How can a small protein grip a surface that mixes greasy leucines and tyrosines with charged glutamates, lysines and arginines? It has to cover the former without leaving the latter stranded from water or a partner. Our target is Caffeine-induced death protein 2 from Agaricomycetes, possibly just one domain of it, and our binder has 66 residues. All structures and outcomes here are computed, so gains and losses reflect prediction rather than measured affinity.

Target: MPSPPPLGSLAVQAPSLTPQLVYVSPTTCHNLSLFKDLLREYRRLDDTITMRLNRSNAQFRDRDRVGSNKKGNVQDLACEYIWKELVENWKRRTEIVDYCVNIVDQSMNEKRRVLEGQQGDARAQRKAQADLFAEEVKRNQVHNELSVERIIRKRSLDAFQSRCRYFTPPMNDVEARKWWDAAQSQEAP

Starting binder: MEFSEKEEKLIEEFFDLVEEFLNSVSGGPNGGHFSIMPPAQTPFFVDSLFDQFVEELDKIEEEENQ

Structure prediction before any mutation:
Amino acid sequence: MPSPPPLGSLAVQAPSLTPQLVYVSPTTCHNLSLFKDLLREYRRLDDTITMRLNRSNAQFRDRDRVGSNKKGNVQDLACEYIWKELVENWKRRTEIVDYCVNIVDQSMNEKRRVLEGQQGDARAQRKAQADLFAEEVKRNQVHNELSVERIIRKRSLDAFQSRCRYFTPPMNDVEARKWWDAAQSQEAP
Amino acid sequence: MEFSEKEEKLIEEFFDLVEEFLNSVSGGPNGGHFSIMPPAQTPFFVDSLFDQFVEELDKIEEEENQ
Repeated sequence: MPSPPPLGSLAVQAPSLTPQLVYVSPTTCHNLSLFKDLLREYRRLDDTITMRLNRSNAQFRDRDRVGSNKKGNVQDLACEYIWKELVENWKRRTEIVDYCVNIVDQSMNEKRRVLEGQQGDARAQRKAQADLFAEEVKRNQVHNELSVERIIRKRSLDAFQSRCRYFTPPMNDVEARKWWDAAQSQEAP
Repeated sequence: MEFSEKEEKLIEEFFDLVEEFLNSVSGGPNGGHFSIMPPAQTPFFVDSLFDQFVEELDKIEEEENQ
């Protein structure tokens, strides 16, 4: 009898998944509704945690009735993989927000430079001032999403901890620990 | 030791697959080459992989308890 397949048994049976390619560009960052819609889609991933952990807990309760003596350890593995996914979601969203913060900051600084160099008539100067004001409003709305991210990470961590009460990130995973500590205190990682 | 050597190998394979998948759907800003996985599909894939892993783990446990 041939031995069981190596690691490939899990990989061969995995469902097919085609990631959707999404472009994040300066145009994305300047379109506030598109930018906020994008963030809302990725923030929904955090909302799945409660249901996924509740499902996992129900599975292990059923295995308990079958008599497995490893119930607690398998529940810990579920907490670990969901934690890994949560951290990756946070990293991805933070990269998107940081990119757009940089883009809108550059755009506002350009408008400020144009206003400071304006030597035209009163009409040209009022236009430059209006352009700068509009850009500052946009910049402030994009920057506000950094604060929203800190609030969401704390909320998501609380939901995770309520279902994974004894879980802590592995001590040798410096990046995961950084995100854990930052979320706990509502700080930037 | 709570997990046998076979079980520990399977656990390691599972987390390697999870990490490989999460890395494959990650990306960064690069002037329009930012790959981001759609939110609805990630939980389905990872949870399905975990279900398969638990099923294989149960098979190993049954064999070792005979």

Every change is made to the binder, and each mutant is built from and compared with the working design, the best so far.

## Mutant 1

Problem: Loop residue Gly27 grazes target Glu95, while strand residue Ile36 rests on target Val22, Tyr42 and Ile96. What do p.Gly27Ala and p.Ile36Leu do?

Solution: They bring a predicted gain, and this becomes the working design. Ala27 has no lasting contact, Leu36 meets target Tyr42, Arg92 and Ile96, and binder Asp47 gains a salt bridge to target Arg55. Leucine may fit better, but neither change is tested alone.

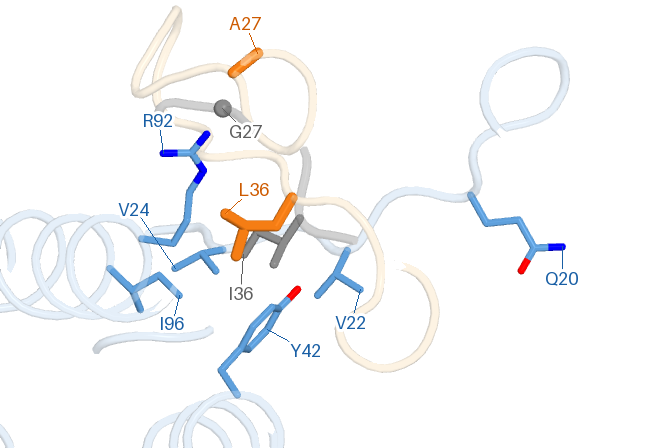
Changes p.Ile36Leu and p.Gly27Ala near target Tyr42, Arg92 and Ile96, with old side chains gray, new ones orange and target residues blue. Dashes in these pictures mark polar contacts in a single prediction; the text goes by what most predictions agree on, which may be fewer bonds.

## Mutant 2

Problem: In the first helix, Ile11 touches target Leu77 and Leu17 has no steady partner; in the second, Phe45 touches target Pro15. What follows from p.Ile11Thr, p.Leu17Phe and p.Phe45Asn?

Solution: A large predicted loss, with no reliable placement of the binder. Making two hydrophobic contacts polar may be responsible, as may the added bulk at 17.

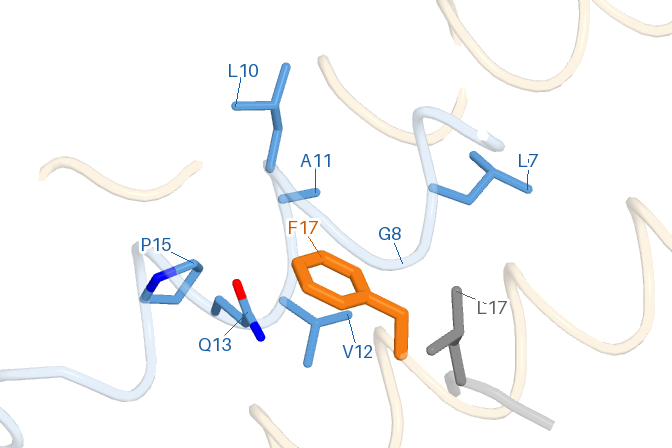
Change p.Leu17Phe, overlaid on the earlier pose near target Leu7, Leu10 and Ala11.

## Mutant 3

Problem: In the binder's loop, Ser26 brushes target Arg92 and Gly31 holds nothing steadily. How do p.Ser26Asn and p.Gly31Ile fare?

Solution: The pair gives a predicted loss. Asn26 only skims target Glu88 and Arg92, and Ile31 skims Tyr99. These contacts explain little, though the loop may need glycine's flexibility.

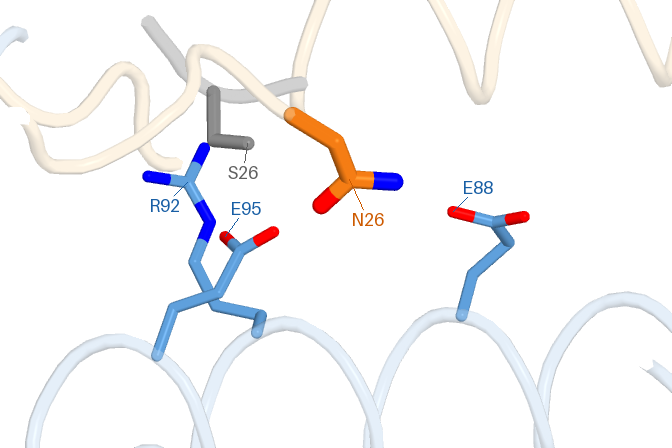
Change p.Ser26Asn near target Glu88, Arg92 and Glu95.

## Mutant 4

Problem: The backbone of Met1 hydrogen-bonds to target Asn73, and loop residue His33 lightly touches target Val24 and Tyr99. What about p.Met1Ser with p.His33Lys?

Solution: The prediction holds level, so the working design stays. Ser1 loses its contact, while Lys33 settles against target Tyr23. Binder Glu61 gains a salt bridge as Asp47 loses one, perhaps an even trade.

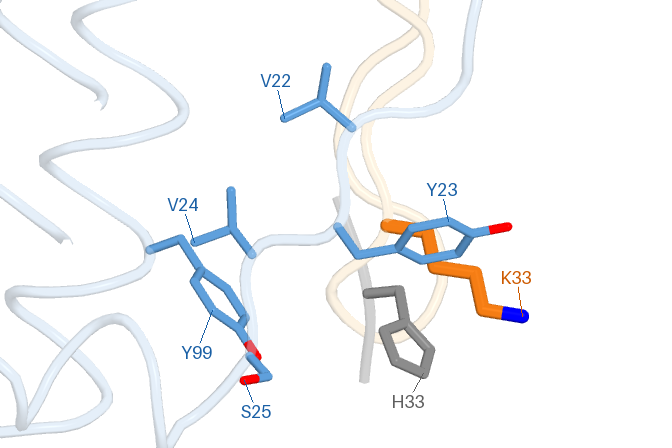
Change p.His33Lys near target Tyr23, Val24 and Tyr99.

## Mutant 5

Problem: On the strand, Ser35 grazes target Leu21 and Val22, and Leu36 contacts Tyr42, Arg92 and Ile96. Second-helix Pro43 lies against target Leu45 and Arg52. What comes of p.Ser35Ile, p.Leu36Ile and p.Pro43Ala?

Solution: No clear predicted difference, and none is kept. Ile35 leans on target Leu21, Ile36 keeps those three partners and pairs backbones with Val22, and the Ala43 backbone bonds to Glu85. Position 36 apparently accepts either isomer.

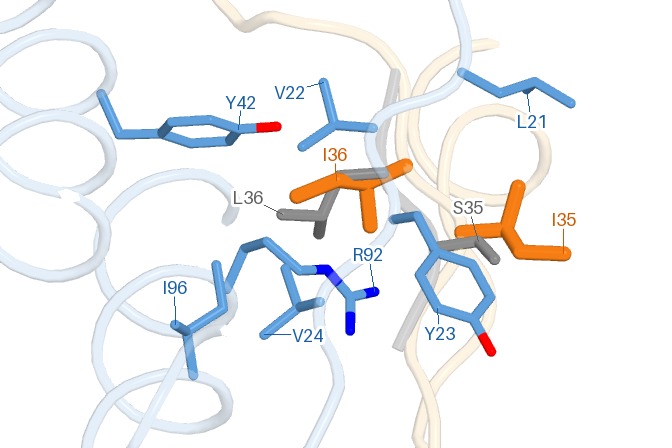
Changes p.Leu36Ile and p.Ser35Ile near target Leu21, Val22, Tyr42 and Ile96.

## Mutant 6

Problem: Strand residue Phe34 pairs backbones with target Val24 and contacts Val24, Glu95, Ile96 and Tyr99. Second-helix Gln52 has no steady partner. What happens with p.Phe34Ala and p.Gln52Met?

Solution: The predicted loss is large. Met52 reaches target Gln13 and Ala14, but Ala34 now merely brushes Gln20, Leu21 and Val22, and binder Leu36 leaves target Tyr42. Alanine is probably too small to hold the strand in place.

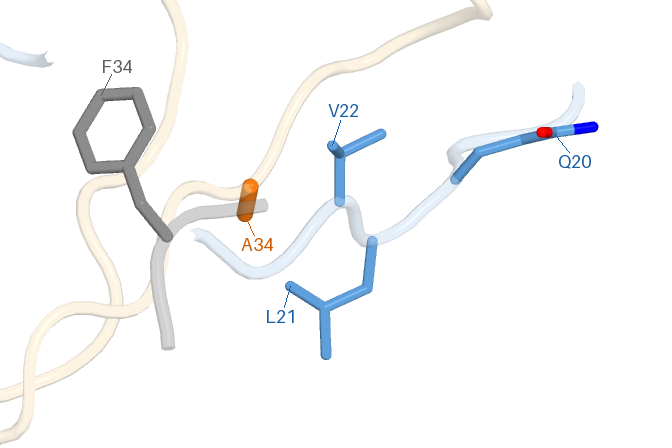
Change p.Phe34Ala near target Gln20, Leu21 and Val22, with the old binder overlaid on the new pose.

## Mutant 7

Problem: First-helix Phe14 contacts target Tyr81. In the second helix, Pro39 sits against target Glu41, Tyr42 and Leu45, while Leu49 lacks a steady partner. How do p.Phe14Leu, p.Pro39Tyr and p.Leu49Gln compare?

Solution: Together they cause a large predicted loss. Leu14 still touches target Tyr81, Tyr39 swaps Tyr42 for Arg44, and Gln49 grazes Leu7. Binder Asp47 loses its hydrogen bond to target Tyr81. Replacing a compact proline with tyrosine may shift the helix, though any of the three could be responsible.

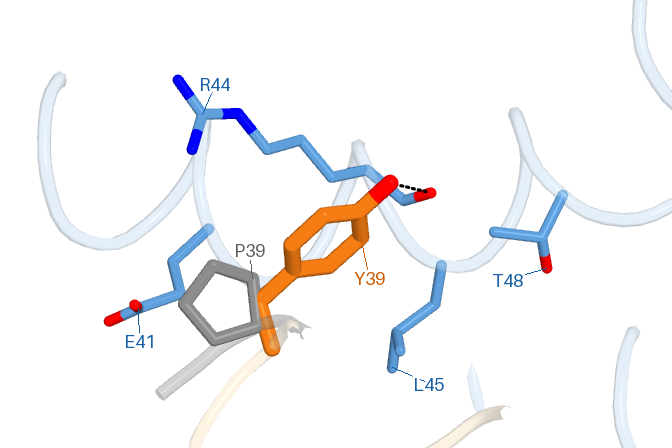
Change p.Pro39Tyr near target Glu41, Arg44 and Leu45, with the old binder overlaid on the new pose.

## Mutant 8

Problem: First-helix Glu13 touches target Leu7, and second-helix Val54 touches target Phe60 and Arg63. What do p.Glu13Lys and p.Val54Ile do?

Solution: The prediction scarcely moves, and both are set aside. Lys13 hydrogen-bonds to the backbone of target Pro6 and Leu7, and Ile54 retains Phe60. Bonds to a probably mobile tail may be worth little.

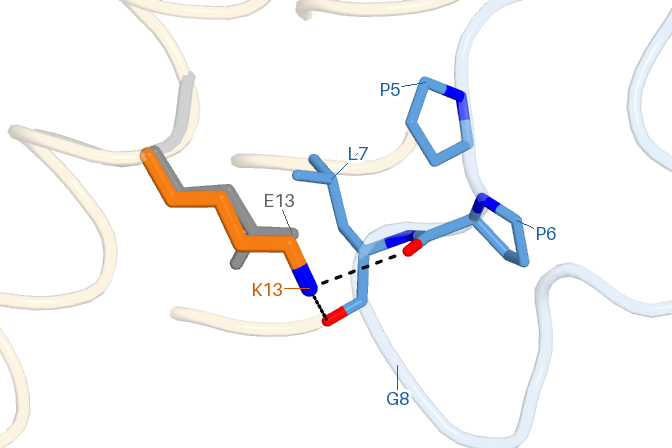
Change p.Glu13Lys near target Pro6 and Leu7.

## Mutant 9

Problem: First-helix Asn23 skims target Glu88, and loop residue Ser26 skims target Arg92. What results from p.Asn23Asp and p.Ser26Trp?

Solution: A predicted tie, leaving the working design in place. Trp26 covers target Tyr42, Arg92, Glu95 and Ile96 and hydrogen-bonds to Glu95. However, Asp23 puts a negative charge beside target Glu88, and repulsion may cancel any benefit.

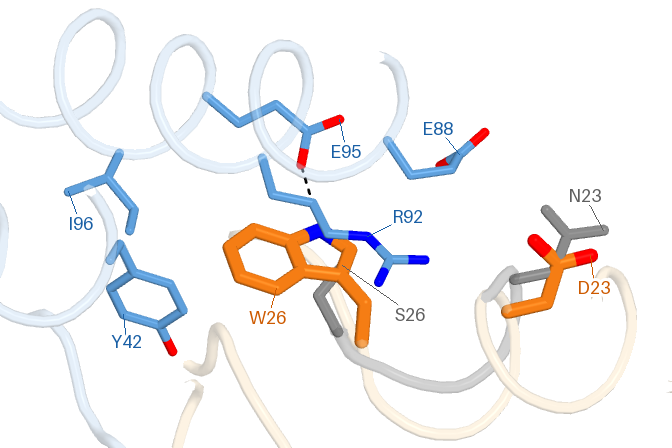
Changes p.Ser26Trp and p.Asn23Asp near target Glu88, Arg92, Glu95 and Ile96.

## Mutant 10

Problem: In the first helix, Phe15 nestles among target Leu77, Glu80, Tyr81 and Lys84, and Asn23 brushes Glu88. How do p.Phe15Tyr and p.Asn23Gln turn out?

Solution: They produce a predicted loss. Tyr15 keeps those neighbors and bonds to the Leu77 backbone, Gln23 has no lasting partner, and binder Phe34 loses target Tyr99. The new bond may not repay the cost of taking a hydroxyl out of water.

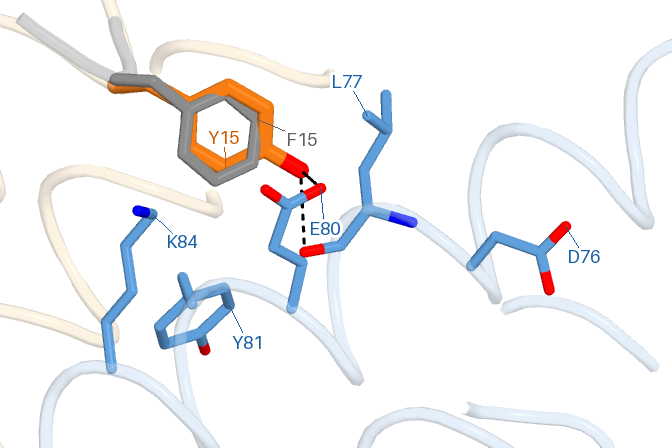
Change p.Phe15Tyr near target Leu77, Glu80, Tyr81 and Lys84.

## Mutant 11

Problem: In the second helix, Val46 touches target Tyr81, and Phe50 touches Phe60, Ala78 and Tyr81. What follows from p.Val46Glu and p.Phe50Ala?

Solution: A large loss is predicted, and the binder finds no dependable position. Removing a ring probably leaves a cavity, while the new acid would lie near target Glu85. Either could be costly.

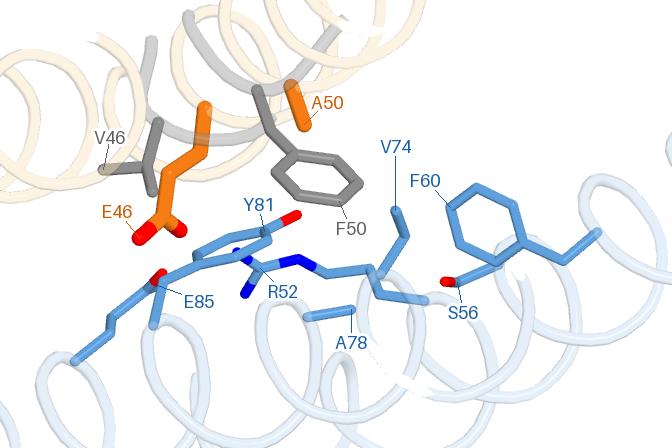
Changes p.Phe50Ala and p.Val46Glu, overlaid on the earlier pose near target Phe60, Tyr81 and Glu85.

## Mutant 12

Problem: Early in the second helix, Thr42 touches target Glu85, and Pro43 touches Leu45 and Arg52. What do p.Thr42Gln and p.Pro43Ala bring?

Solution: A predicted gain makes this the working design. Gln42 hydrogen-bonds to target Glu85 and Asn89, while Ala43 touches its neighbors only lightly. Glutamine's longer reach and neutral amide plausibly suit this polar patch, though its effect is not isolated.

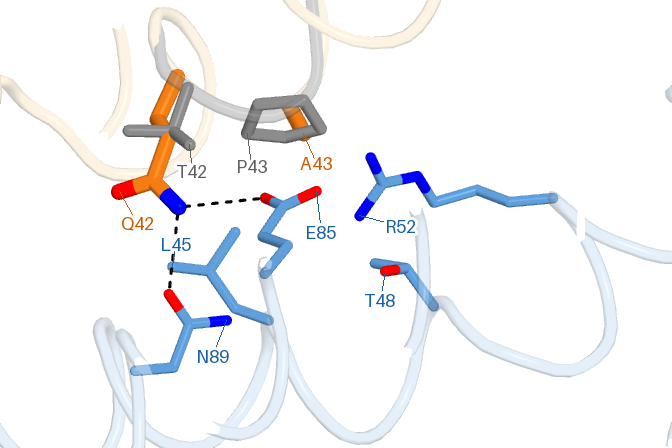
Changes p.Pro43Ala and p.Thr42Gln near target Arg52, Glu85 and Asn89.

## Mutant 13

Problem: First-helix Leu17 now touches target Leu10 and Ala11. Strand residue Phe34 contacts target Val24, Glu95, Ile96 and Tyr99, and second-helix Val46 meets Tyr81 and Glu85. What about p.Leu17Glu, p.Phe34Ile and p.Val46Leu?

Solution: The result is a predicted gain, and all three enter the working design. Glu17 rests on target Leu7, Ile34 keeps Ile96, Tyr99 and the backbone bond to Val24, and Leu46 keeps both partners. Isoleucine favors strands and leucine favors helices, which may help. Position 34 seems to need hydrophobic bulk, but not a ring.

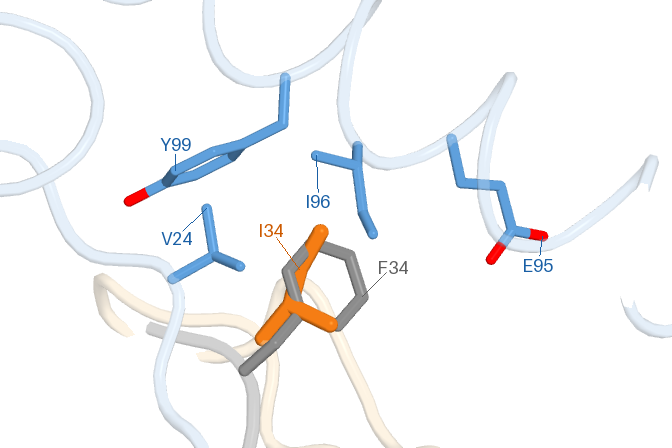
Change p.Phe34Ile near target Val24, Ile96 and Tyr99.

## Mutant 14

Problem: In the second helix, Gln42 bonds to target Glu85 and Asn89, and Ala43 grazes Leu45, Arg52 and Glu85. How do p.Gln42Leu and p.Ala43Lys fare?

Solution: They incur a large predicted loss, with no trustworthy pose. Leucine cannot make glutamine's side-chain hydrogen bonds, and lysine may crowd or repel target Arg52.

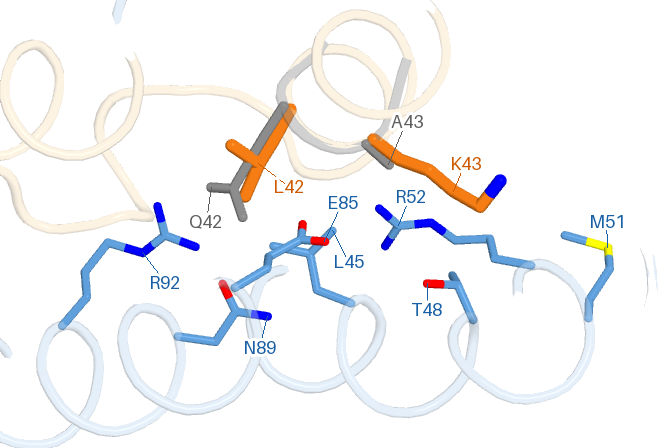
Changes p.Gln42Leu and p.Ala43Lys, overlaid on the earlier pose near target Arg52, Glu85 and Asn89.

## Mutant 15

Problem: Late in the second helix, Glu56 touches target Leu10 and Glu61 brushes Lys70. What do p.Glu56Gln and p.Glu61Gln do?

Solution: The predicted outcome is essentially unchanged, and neither is adopted. Gln56 loses its contact and Gln61 still brushes target Lys70, suggesting these charges contribute little.

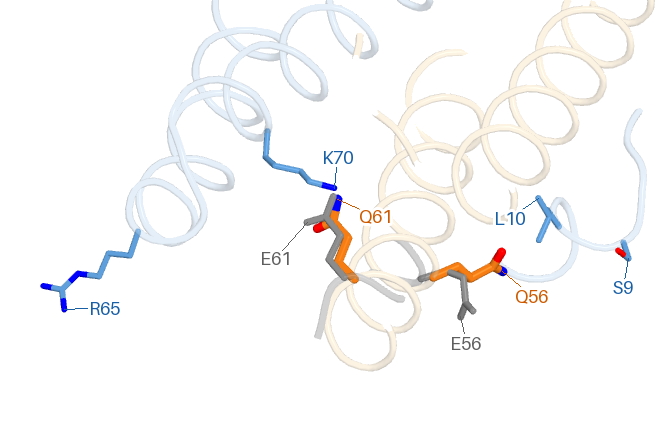
Changes p.Glu61Gln and p.Glu56Gln near target Leu10 and Lys70.

## Mutant 16

Problem: Neither first-helix Glu13 nor second-helix Glu64 now has a steady target partner. What happens with p.Glu13Asp and p.Glu64Asp?

Solution: Neither gain nor loss is predicted, so the working design stands. Both aspartates also lack partners, which likely explains why shortening the side chains matters so little.

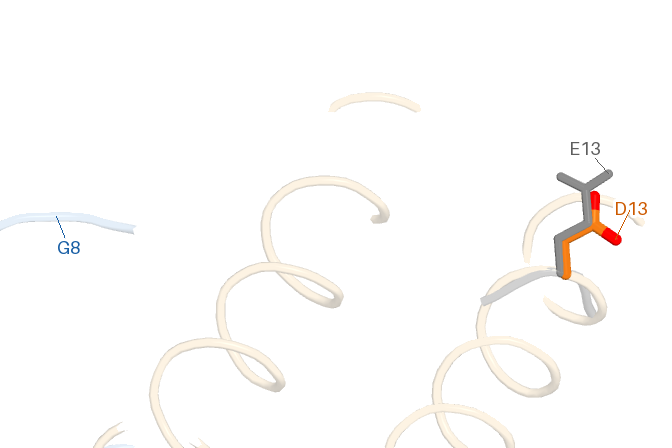
Change p.Glu13Asp near target Gly8.

## What the target wants

The best design is mutant 13, which carries p.Leu17Glu, p.Gly27Ala, p.Phe34Ile, p.Ile36Leu, p.Thr42Gln, p.Pro43Ala and p.Val46Leu. It shows a large predicted gain over the start, and its interface is modelled with confidence.

Final binder: MEFSEKEEKLIEEFFDEVEEFLNSVSAGPNGGHISLMPPAQQAFFLDSLFDQFVEELDKIEEEENQ

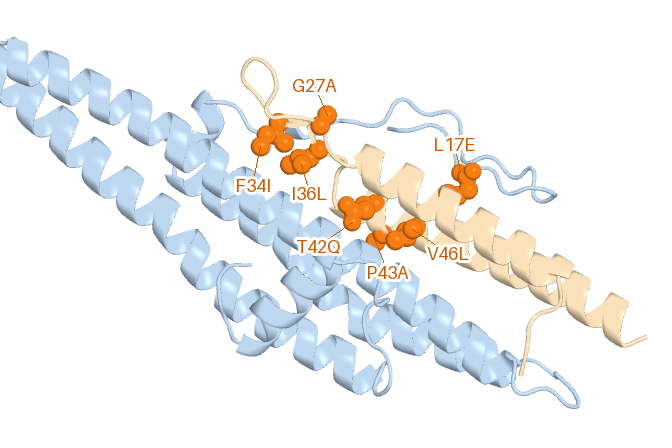
The final complex, with the target pale blue, the binder pale orange and side chains that differ from the start as orange spheres.

The predictions favor hydrophobic cover around target Leu77 and Tyr81, supplied by binder Ile11, Phe14, Phe15, Leu46 and Phe50. They also favor a strand that pairs with target Val22 and Val24, with sizeable hydrophobic side chains at binder positions 34 and 36 against target Ile96. Compact residues suit binder positions 39 and 43, and a neutral amide at 42 suits target Glu85 and Asn89. Binder Asp47, Asp51 and Asp58 meet target Arg52, Arg55 and Arg63 in modelled salt bridges, though these acids are never varied.

Because the changes come in groups, the warnings are inferences. The predictions argue against alanine at binder positions 34 or 50, charge at 46, bulk at 39 or 43, a greasy residue at 42 and added polarity at 11, 15 or 45. Adjusting the outlying acids at 13, 56, 61 and 64 makes little predicted difference.